# Shaping a nanobody against an Acinetobacter DUF4424 protein

The target is a DUF4424 domain-containing protein from an unclassified Acinetobacter, and the sequence used here may be a single domain of it.

Target sequence: MKILNTLLFASLSVMSSFAAAQNFADGAKMVRYESLQDGSKSHVEYSYFYDDMEGEALQIKLLGPNRPNQLTGKVFGAVPHSPMAEDDAAEFRKMLKKLGISKASLDSGCHFKGRAQLEIIELEEWANHYDTDGNTAKIALDNIAIEKAPIYKCDGQGGLNR

The binding site consists mostly of strands and loops, with a short helical stretch, and it mixes aromatic side chains with many acidic ones. The binder is a 117-residue nanobody.

Starting binder: QVQLQESGGGLVQAGGSLRLSCAASGSSVSNYLVGWYRQAPGKQRELVAVIKGDSTLYADSVKGRFTISRDNAKNTVYLQMDSLRPEDTAVYYCNARRSPSSPIQYWGQGTQVTVSS

A model of the two together, with the target as the first chain:
């Protein structure tokens, strides 16, 4: 009888929700989901693009089935999780490199799009229209696995469908 | 590309006031969404107030007591804190980013605010 655990390990990703909410005076609400940091990964589609108004952006779309169900299909801005207080461009460039993105600049209307498994340390989800603009995911840089190498496309569609 | 330095923290009695400053250099503060965050011992960092252009956002816990403002000529963002309470005790951090979900963020080193009863 042979071992079957290898297949199960590759296909499962669970983010345990410990959620805390913060309310804001204009009626906005932010919910923070924190990982148990057990090394579990989420399947994501990702897009790296340049927005003329907002600058560089890296978005991830959460894919099933091992995510909290209400987050399936939602889009977050991905940021590096840097517990050593390195919240600068160097940590972001390291994240892009680990996602297979080495091109130094982007043309307007162009993007890199790919698929990966990411360990998500923390999610912040906003409720109302600027809540979705502020949606962020902190990504562990030491636990990235590429599923589909990024493809560079210039089709005018930089963001992921929400 | 922007550097941030906080100042104005200190010890104050409950009911008192402090004004925090976030002085920016290397780029104009008007190009950024600028926020004040705070972190009390043993707690995660929380968002207190944000300013972008003419728009502001406040946490419920500080609305009516705290005011965020920007002086472009001095390249500085302020947090005026009135009617201070012991639960406002924390290290206060200034943060700058191009957009709410920008992957590149700039942080100051923080300034301590201690509110005694």
């Amino acid at each position: 009888m042979k071992i079957l655990n290898t297949l199960l390990f590759a296909s499962l990703s669970v983010m345990s929700s410990f959620a805390a909410a913060q309310n804001f005076a204009d009626g906005a609400k932010m919910v923070r989901y924190e990982s148990l940091q057990d090394g579990s990964k989420s399947h994501v589609e990702y897009s790296y693009f340049y927005d003329d108004m907002e600058g560089e952006a890296l978005q991830i779309k959460l894919l099933g089935p091992n995510r909290p169900n209400q987050l399936t299909g939602k889009v977050f801005g991905a940021v590096p999780h840097s517990p050593m207080a390195e919240d600068d461009a160097a940590e972001f460039r390291k994240m892009l490199k680990k996602l297979g993105i080495s091109k130094a600049s982007l043309d307007s209307g162009c993007h890199f799009k790919g698929r990966a498994q990411l360990e998500i340390i923390e999610l912040e989800e906003w409720a109302n229209h600027y809540d979705t603009d502020g949606n962020t995911a902190k990504i562990a840089l030491d636990n990235i696995a590429i599923e589909k190498a990024p493809i560079y496309k210039c089709d005018g569609q930089g963001g992921l469908n929400r | 590309q922007v550097q941030l330095q906080e100042s104005g923290g200190g010890l104050v009695q409950a009911g008192g006031s402090l004004r925090l400053s976030c002085a920016a250099s290397g780029s104009s503060v008007s190009n950024y969404l600028v926020g004040w965050y705070r972190q009390a011992p043993g707690k995660q960092r929380e968002l207190v107030a944000v300013i972008k252009g003419d728009s502001t956002l406040y946490a419920d816990s500080v609305k009516g007591r705290f005011t965020i403002s920007r002086d472009n000529a001095k390249n500085t963002v302020y947090l005026q804190m009135d009617s201070l309470r012991p639960e406002d005790t924390a290290v206060y951090y200034c943060n700058a980013r191009r957009s709410p979900s920008s992957p590149i963020q700039y942080w100051g080193q923080g300034t301590q605010v201690t509110v005694s009863s």

Residues are numbered sequentially along each chain, not by an antibody scheme. All structures and binding effects here are computed, and it would take experiments to confirm them.

In the starting model, binder L47, L57 and A59 gather around target F24, with target W126 alongside. Binder Y58 and D60 form backbone hydrogen bonds with target A25 and N23, respectively, and binder Q44 hydrogen-bonds to target E34. The binder's third complementarity-determining region, CDR3, runs past target E54 and reaches the helix bearing target A89 and F92.

Each step tests a mutation in the binder against the baseline, the best design so far.

## 1. Y58->K in CDR2

Binder Y58 pairs its backbone with that of target A25. On a quick pass, Y58->K seems to hurt predicted binding, and the starting design remains the baseline.

The variant has no reliable pose from which to read contacts. Lysine can make the same backbone bond, so the tyrosine ring may matter indirectly, by holding this stretch of the binder in shape.

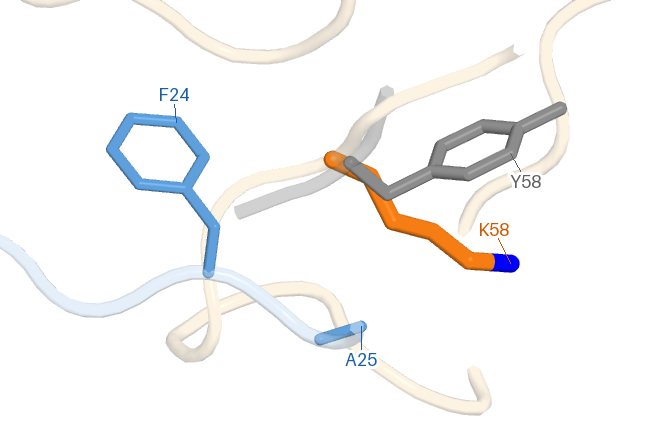
Y58->K near target F24 and A25, with the old side chain in gray, the new one in orange and target residues in blue. Each close-up shows one of several predicted models, with close polar atoms joined by dashes; the text follows the consensus of the predictions, so the two can differ.

## 2. S99->R in CDR3

Binder S99 rests against target E54. The predicted effect of S99->R on binding is strongly detrimental, so serine stays.

The model cannot place this variant with confidence. Arginine beside glutamate looks attractive on charge alone, but a salt bridge also needs room, which this position may lack.

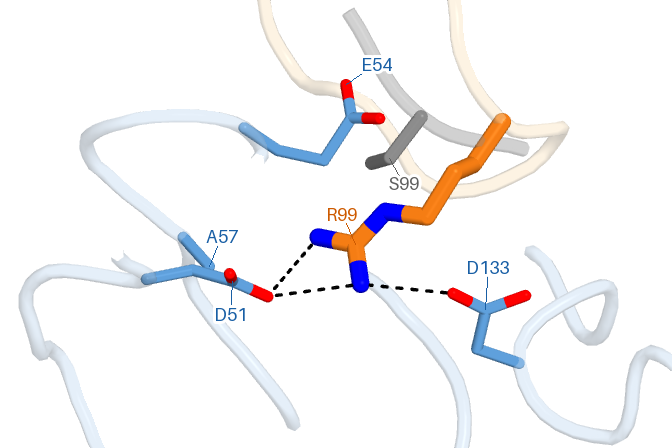
S99->R with target D51, E54, A57 and D133.

## 3. S99->T in CDR3

This mutation keeps the hydroxyl beside target E54 and adds a methyl group. If S99->T is engineered into the binder, the target is expected to find it a much looser partner. The baseline is unchanged.

No dependable pose emerges. Threonine branches next to the backbone, and even that modest bulk may crowd the contact or restrict the loop.

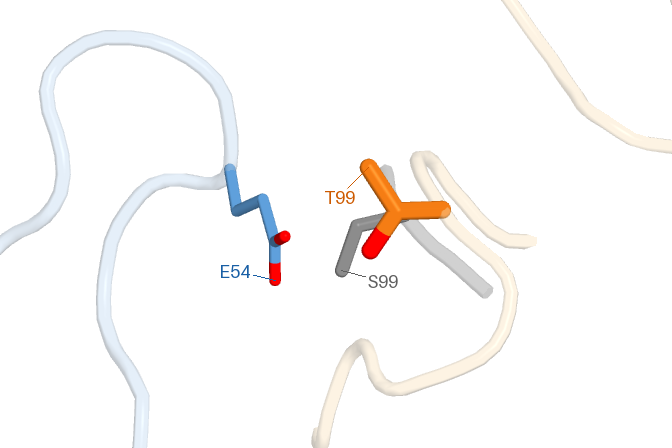
S99->T beside target E54.

## 4. R98->Y in CDR3

Binder R98 only grazes target E54. We flag R98->Y as probably far looser than the baseline, by prediction, and leave it behind.

The tyrosine's contacts are uncertain. Arginine may contribute through attraction to the acidic surroundings, which needs little direct contact and which a neutral ring cannot supply.

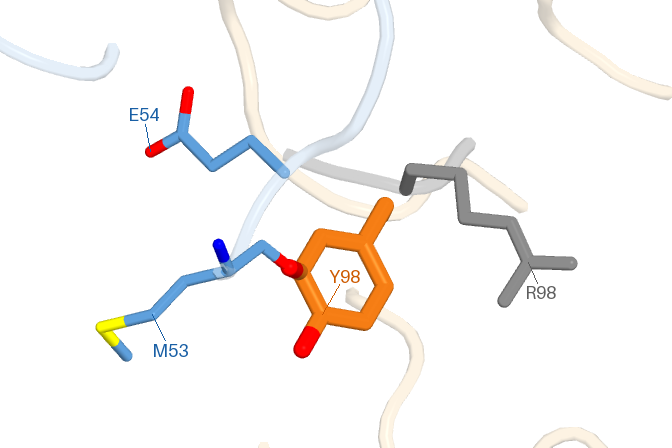
R98->Y with target M53 and E54.

## 5. Q105->L in CDR3

Binder Q105 lightly brushes target V79 and D88. At first look, Q105->L seems to hurt computed binding badly, so glutamine is retained.

There is no trustworthy pose to inspect. Leucine might suit the target's valine, but it cannot hydrogen-bond to water or to the aspartate, and may be a poor match for this partly polar edge.

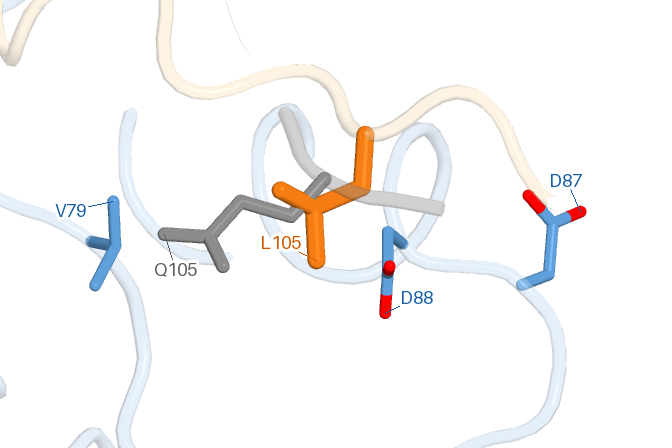
Q105->L with target V79, D87 and D88.

## 6. L57->I in CDR2

Binder L57 nestles against target F24 and W126. The modelled effect of L57->I on binding is severely detrimental, and the mutation is dropped.

The binder's placement becomes uncertain. Leucine and isoleucine share their size and hydrophobic character but branch at different atoms, which suggests that shape matters against these rings.

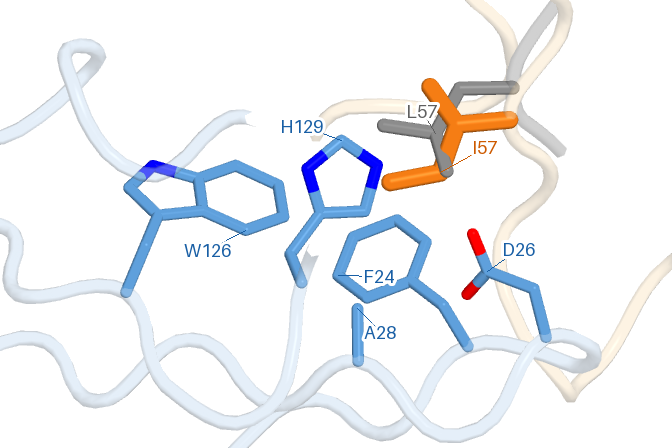
L57->I with target F24, D26, A28, W126 and H129.

## 7. R98->N in CDR3

Here a short, neutral amide replaces the arginine that skims target E54. With R98->N built in, the target is predicted to find the binder a looser partner, so arginine stays.

The new contacts cannot be assigned reliably. The penalty is smaller than with tyrosine, consistent with lost charge costing something and a bulky ring costing more.

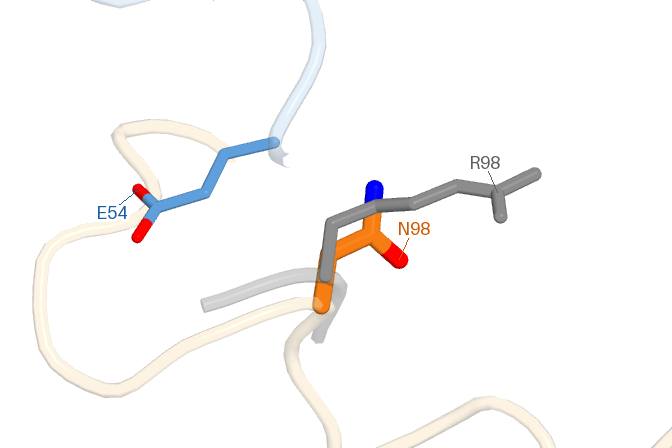
R98->N beside target E54.

## 8. Q105->E in CDR3

The binder glutamine at the fringe of target V79 and D88 becomes an acid of nearly the same shape. The prediction flags Q105->E as probably looser than the baseline, and it is not kept.

No firm pose is available, though repulsion from target D87 and D88 is plausible. Glutamate does less harm than leucine, so the position may prefer a polar but uncharged side chain.

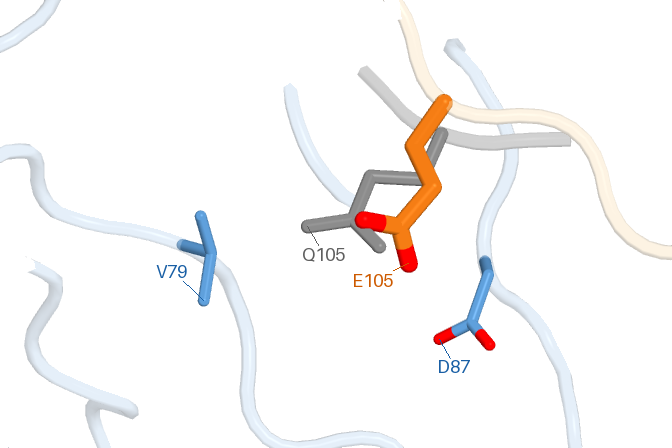
Q105->E laid onto the earlier design's pose, with target V79 and D87.

## 9. N31->T in CDR1

Binder N31 makes no consistent contact with the target. On a quick pass, N31->T seems to help predicted binding, and the variant becomes the new baseline.

The threonine has no steady contact either. Elsewhere, binder framework residue R45 gains a salt bridge to target E122 and a backbone hydrogen bond to target R32, although this brings the two arginines' like charges close. Local contacts do not explain the improvement; a subtle change in how the binder sits is one possibility.

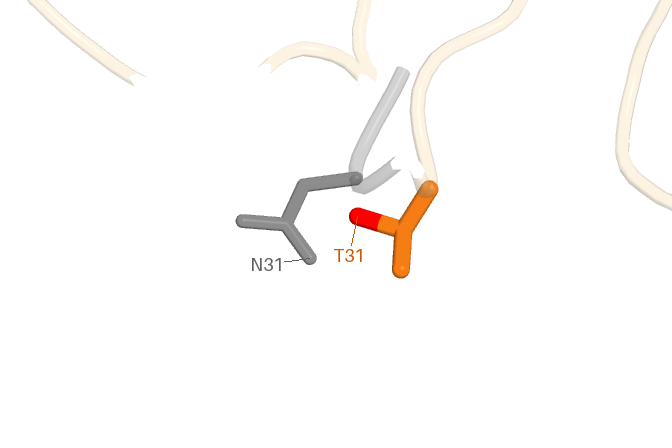
N31->T, with no target residue close enough to be drawn.

## 10. L57->Y in CDR2

In the baseline carrying T31, binder L57 lies against target F24, D26 and W126. The computed effect of L57->Y on binding is strongly detrimental, so leucine remains.

The variant does not settle into a credible pose. Aromatic rings can stack, but tyrosine may be too large for this space. Together with the isoleucine result, this suggests a fit specific to leucine.

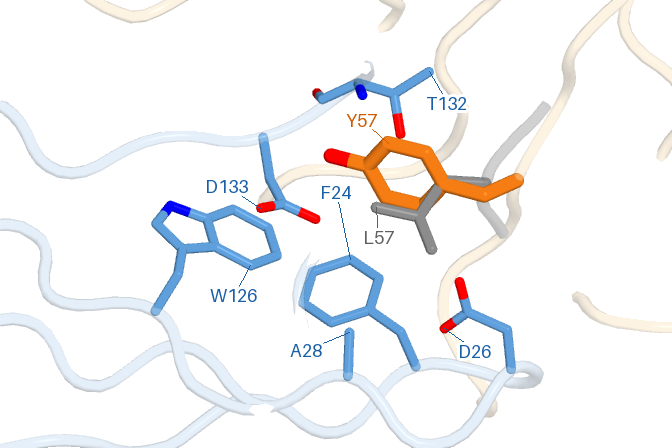
L57->Y laid onto the earlier design's pose, with target residues including F24, D26 and W126.

## 11. P103->T in CDR3

Binder P103 sits against target E56, A57 and F92. If P103->T is introduced, the target is expected to find the binder a far looser partner. Proline is kept.

Where threonine would sit is unclear. Proline both restrains the backbone and offers a compact nonpolar surface, and the mutation probably sacrifices some of each.

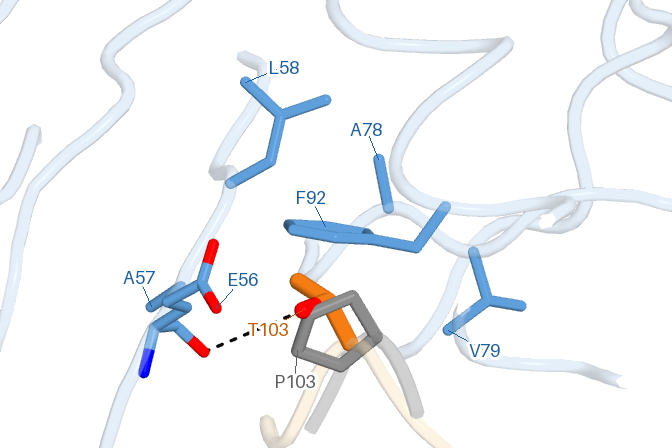
P103->T with target residues including E56, A57 and F92.

## 12. R98->W in CDR3

Binder R98 now makes glancing contact with target Y50 and the stretch from D52 to G55. We flag R98->W as probably much looser than the baseline in the model, and discard it.

Again the pose is unresolved. Tryptophan, tyrosine and asparagine all remove the positive charge, and the aromatics fare worst, pointing to a preference for a flexible cation.

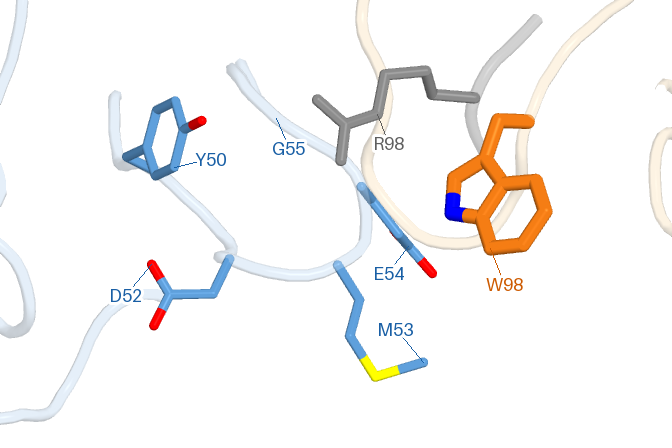
R98->W with target Y50, D52, M53, E54 and G55.

## 13. S99->G in CDR3

This mutation removes the binder side chain that leans on target E54. At first look, S99->G seems to help modelled binding, and it joins N31->T in the baseline.

Glycine itself only skims target M53 and E54, but its neighbors gain contacts. Binder R98 settles against target G55, and binder S101 and S102 form backbone hydrogen bonds to target E54. Glycine's small size and backbone freedom probably let the loop fit more closely, which would also account for the arginine and threonine results.

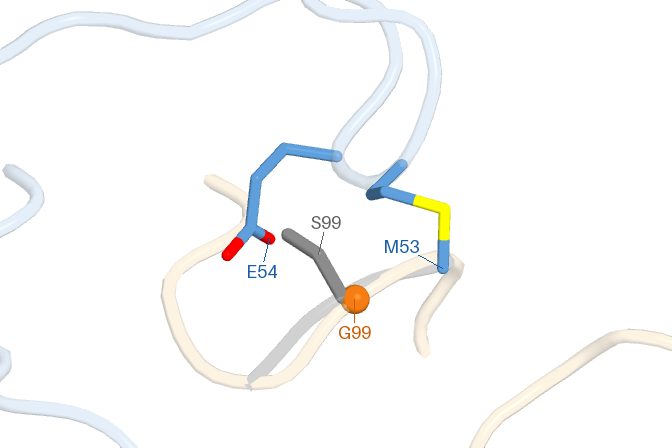
S99->G with target M53 and E54.

## 14. P100->R in CDR3

Binder P100 rests on target T132 and D133. The predicted effect of P100->R on binding is heavily detrimental, and the baseline stands.

The arginine lies against target G134, with no salt bridge to the nearby acids. Hydrogen bonds disappear between binder R98 and target Y50, binder S101 and the backbone of target N135, and the backbone of binder S102 and target E54. Proline likely holds the turn that positions these neighbors.

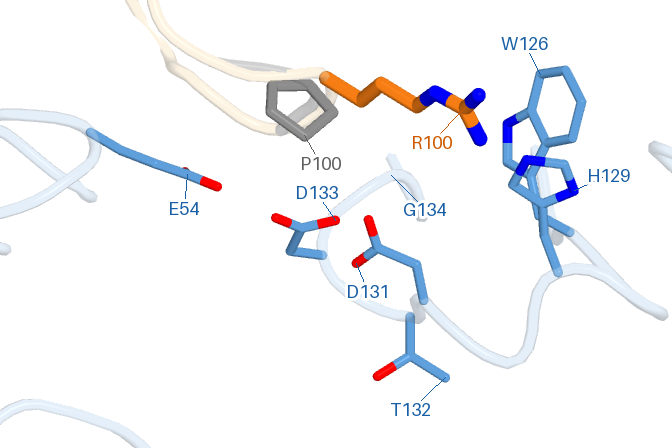
P100->R with target residues including E54, T132, D133 and G134.

## 15. G99->N in CDR3

Binder G99 has only faint contact with target M53 and E54. With G99->N engineered in, the target is predicted to find the binder a much looser partner, so glycine stays.

Asparagine presses against target E54 and hydrogen-bonds to its backbone. However, binder R98 loses its hydrogen bond to target Y50 and its packing against target G55, while binder Q44 loses its hydrogen bond to target E34. A side chain here appears to gain local contact at the expense of the wider fit.

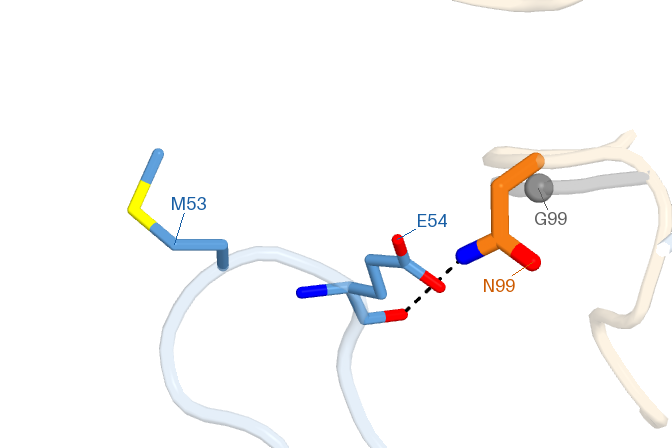
G99->N with target M53 and E54.

## The resulting design

The best design carries N31->T and S99->G. Its predicted binding is far better than that of the starting design, although the modelled interface is only moderately confident.

Final binder: QVQLQESGGGLVQAGGSLRLSCAASGSSVSTYLVGWYRQAPGKQRELVAVIKGDSTLYADSVKGRFTISRDNAKNTVYLQMDSLRPEDTAVYYCNARRGPSSPIQYWGQGTQVTVSS

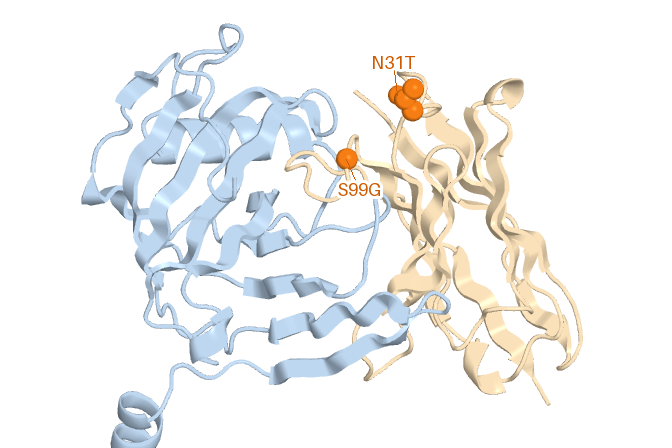
The whole final complex, with the target in pale blue, the binder in pale orange and the mutated positions, N31->T and S99->G, as orange spheres.

## What this target wants from a binder

At the aromatic patch formed by target F24 and W126, the predictions favor closely fitted aliphatic side chains. Binder L47 and L57 supply these, and leucine is preferred over isoleucine or tyrosine at binder position 57. Nearby, binder Y58 and D60 pair with the target backbone, with tyrosine favored over lysine at 58. In the modelled framework, binder Q44 meets target E34, and binder R45 forms salt bridges with target E122 and E124, though neither binder position is tested by mutation.

Around target E54, the predictions favor a precisely shaped CDR3: arginine at binder position 98, glycine at 99 and proline at 100, with S101 and S102 providing hydrogen bonds. Binder P103 and I104 cover target F92, and neutral, polar glutamine suits binder position 105. Away from direct contact, threonine is favored over asparagine at binder position 31.

The binder changes to avoid, on these predictions, are neutral or aromatic replacements at 98, anything larger than serine at 99, loss of either CDR3 proline, and leucine or glutamate at 105. Although the site is acidic, adding arginine at binder position 99 or 100 is strongly disfavored, which suggests that positive charge helps only where the loop's shape can accommodate it.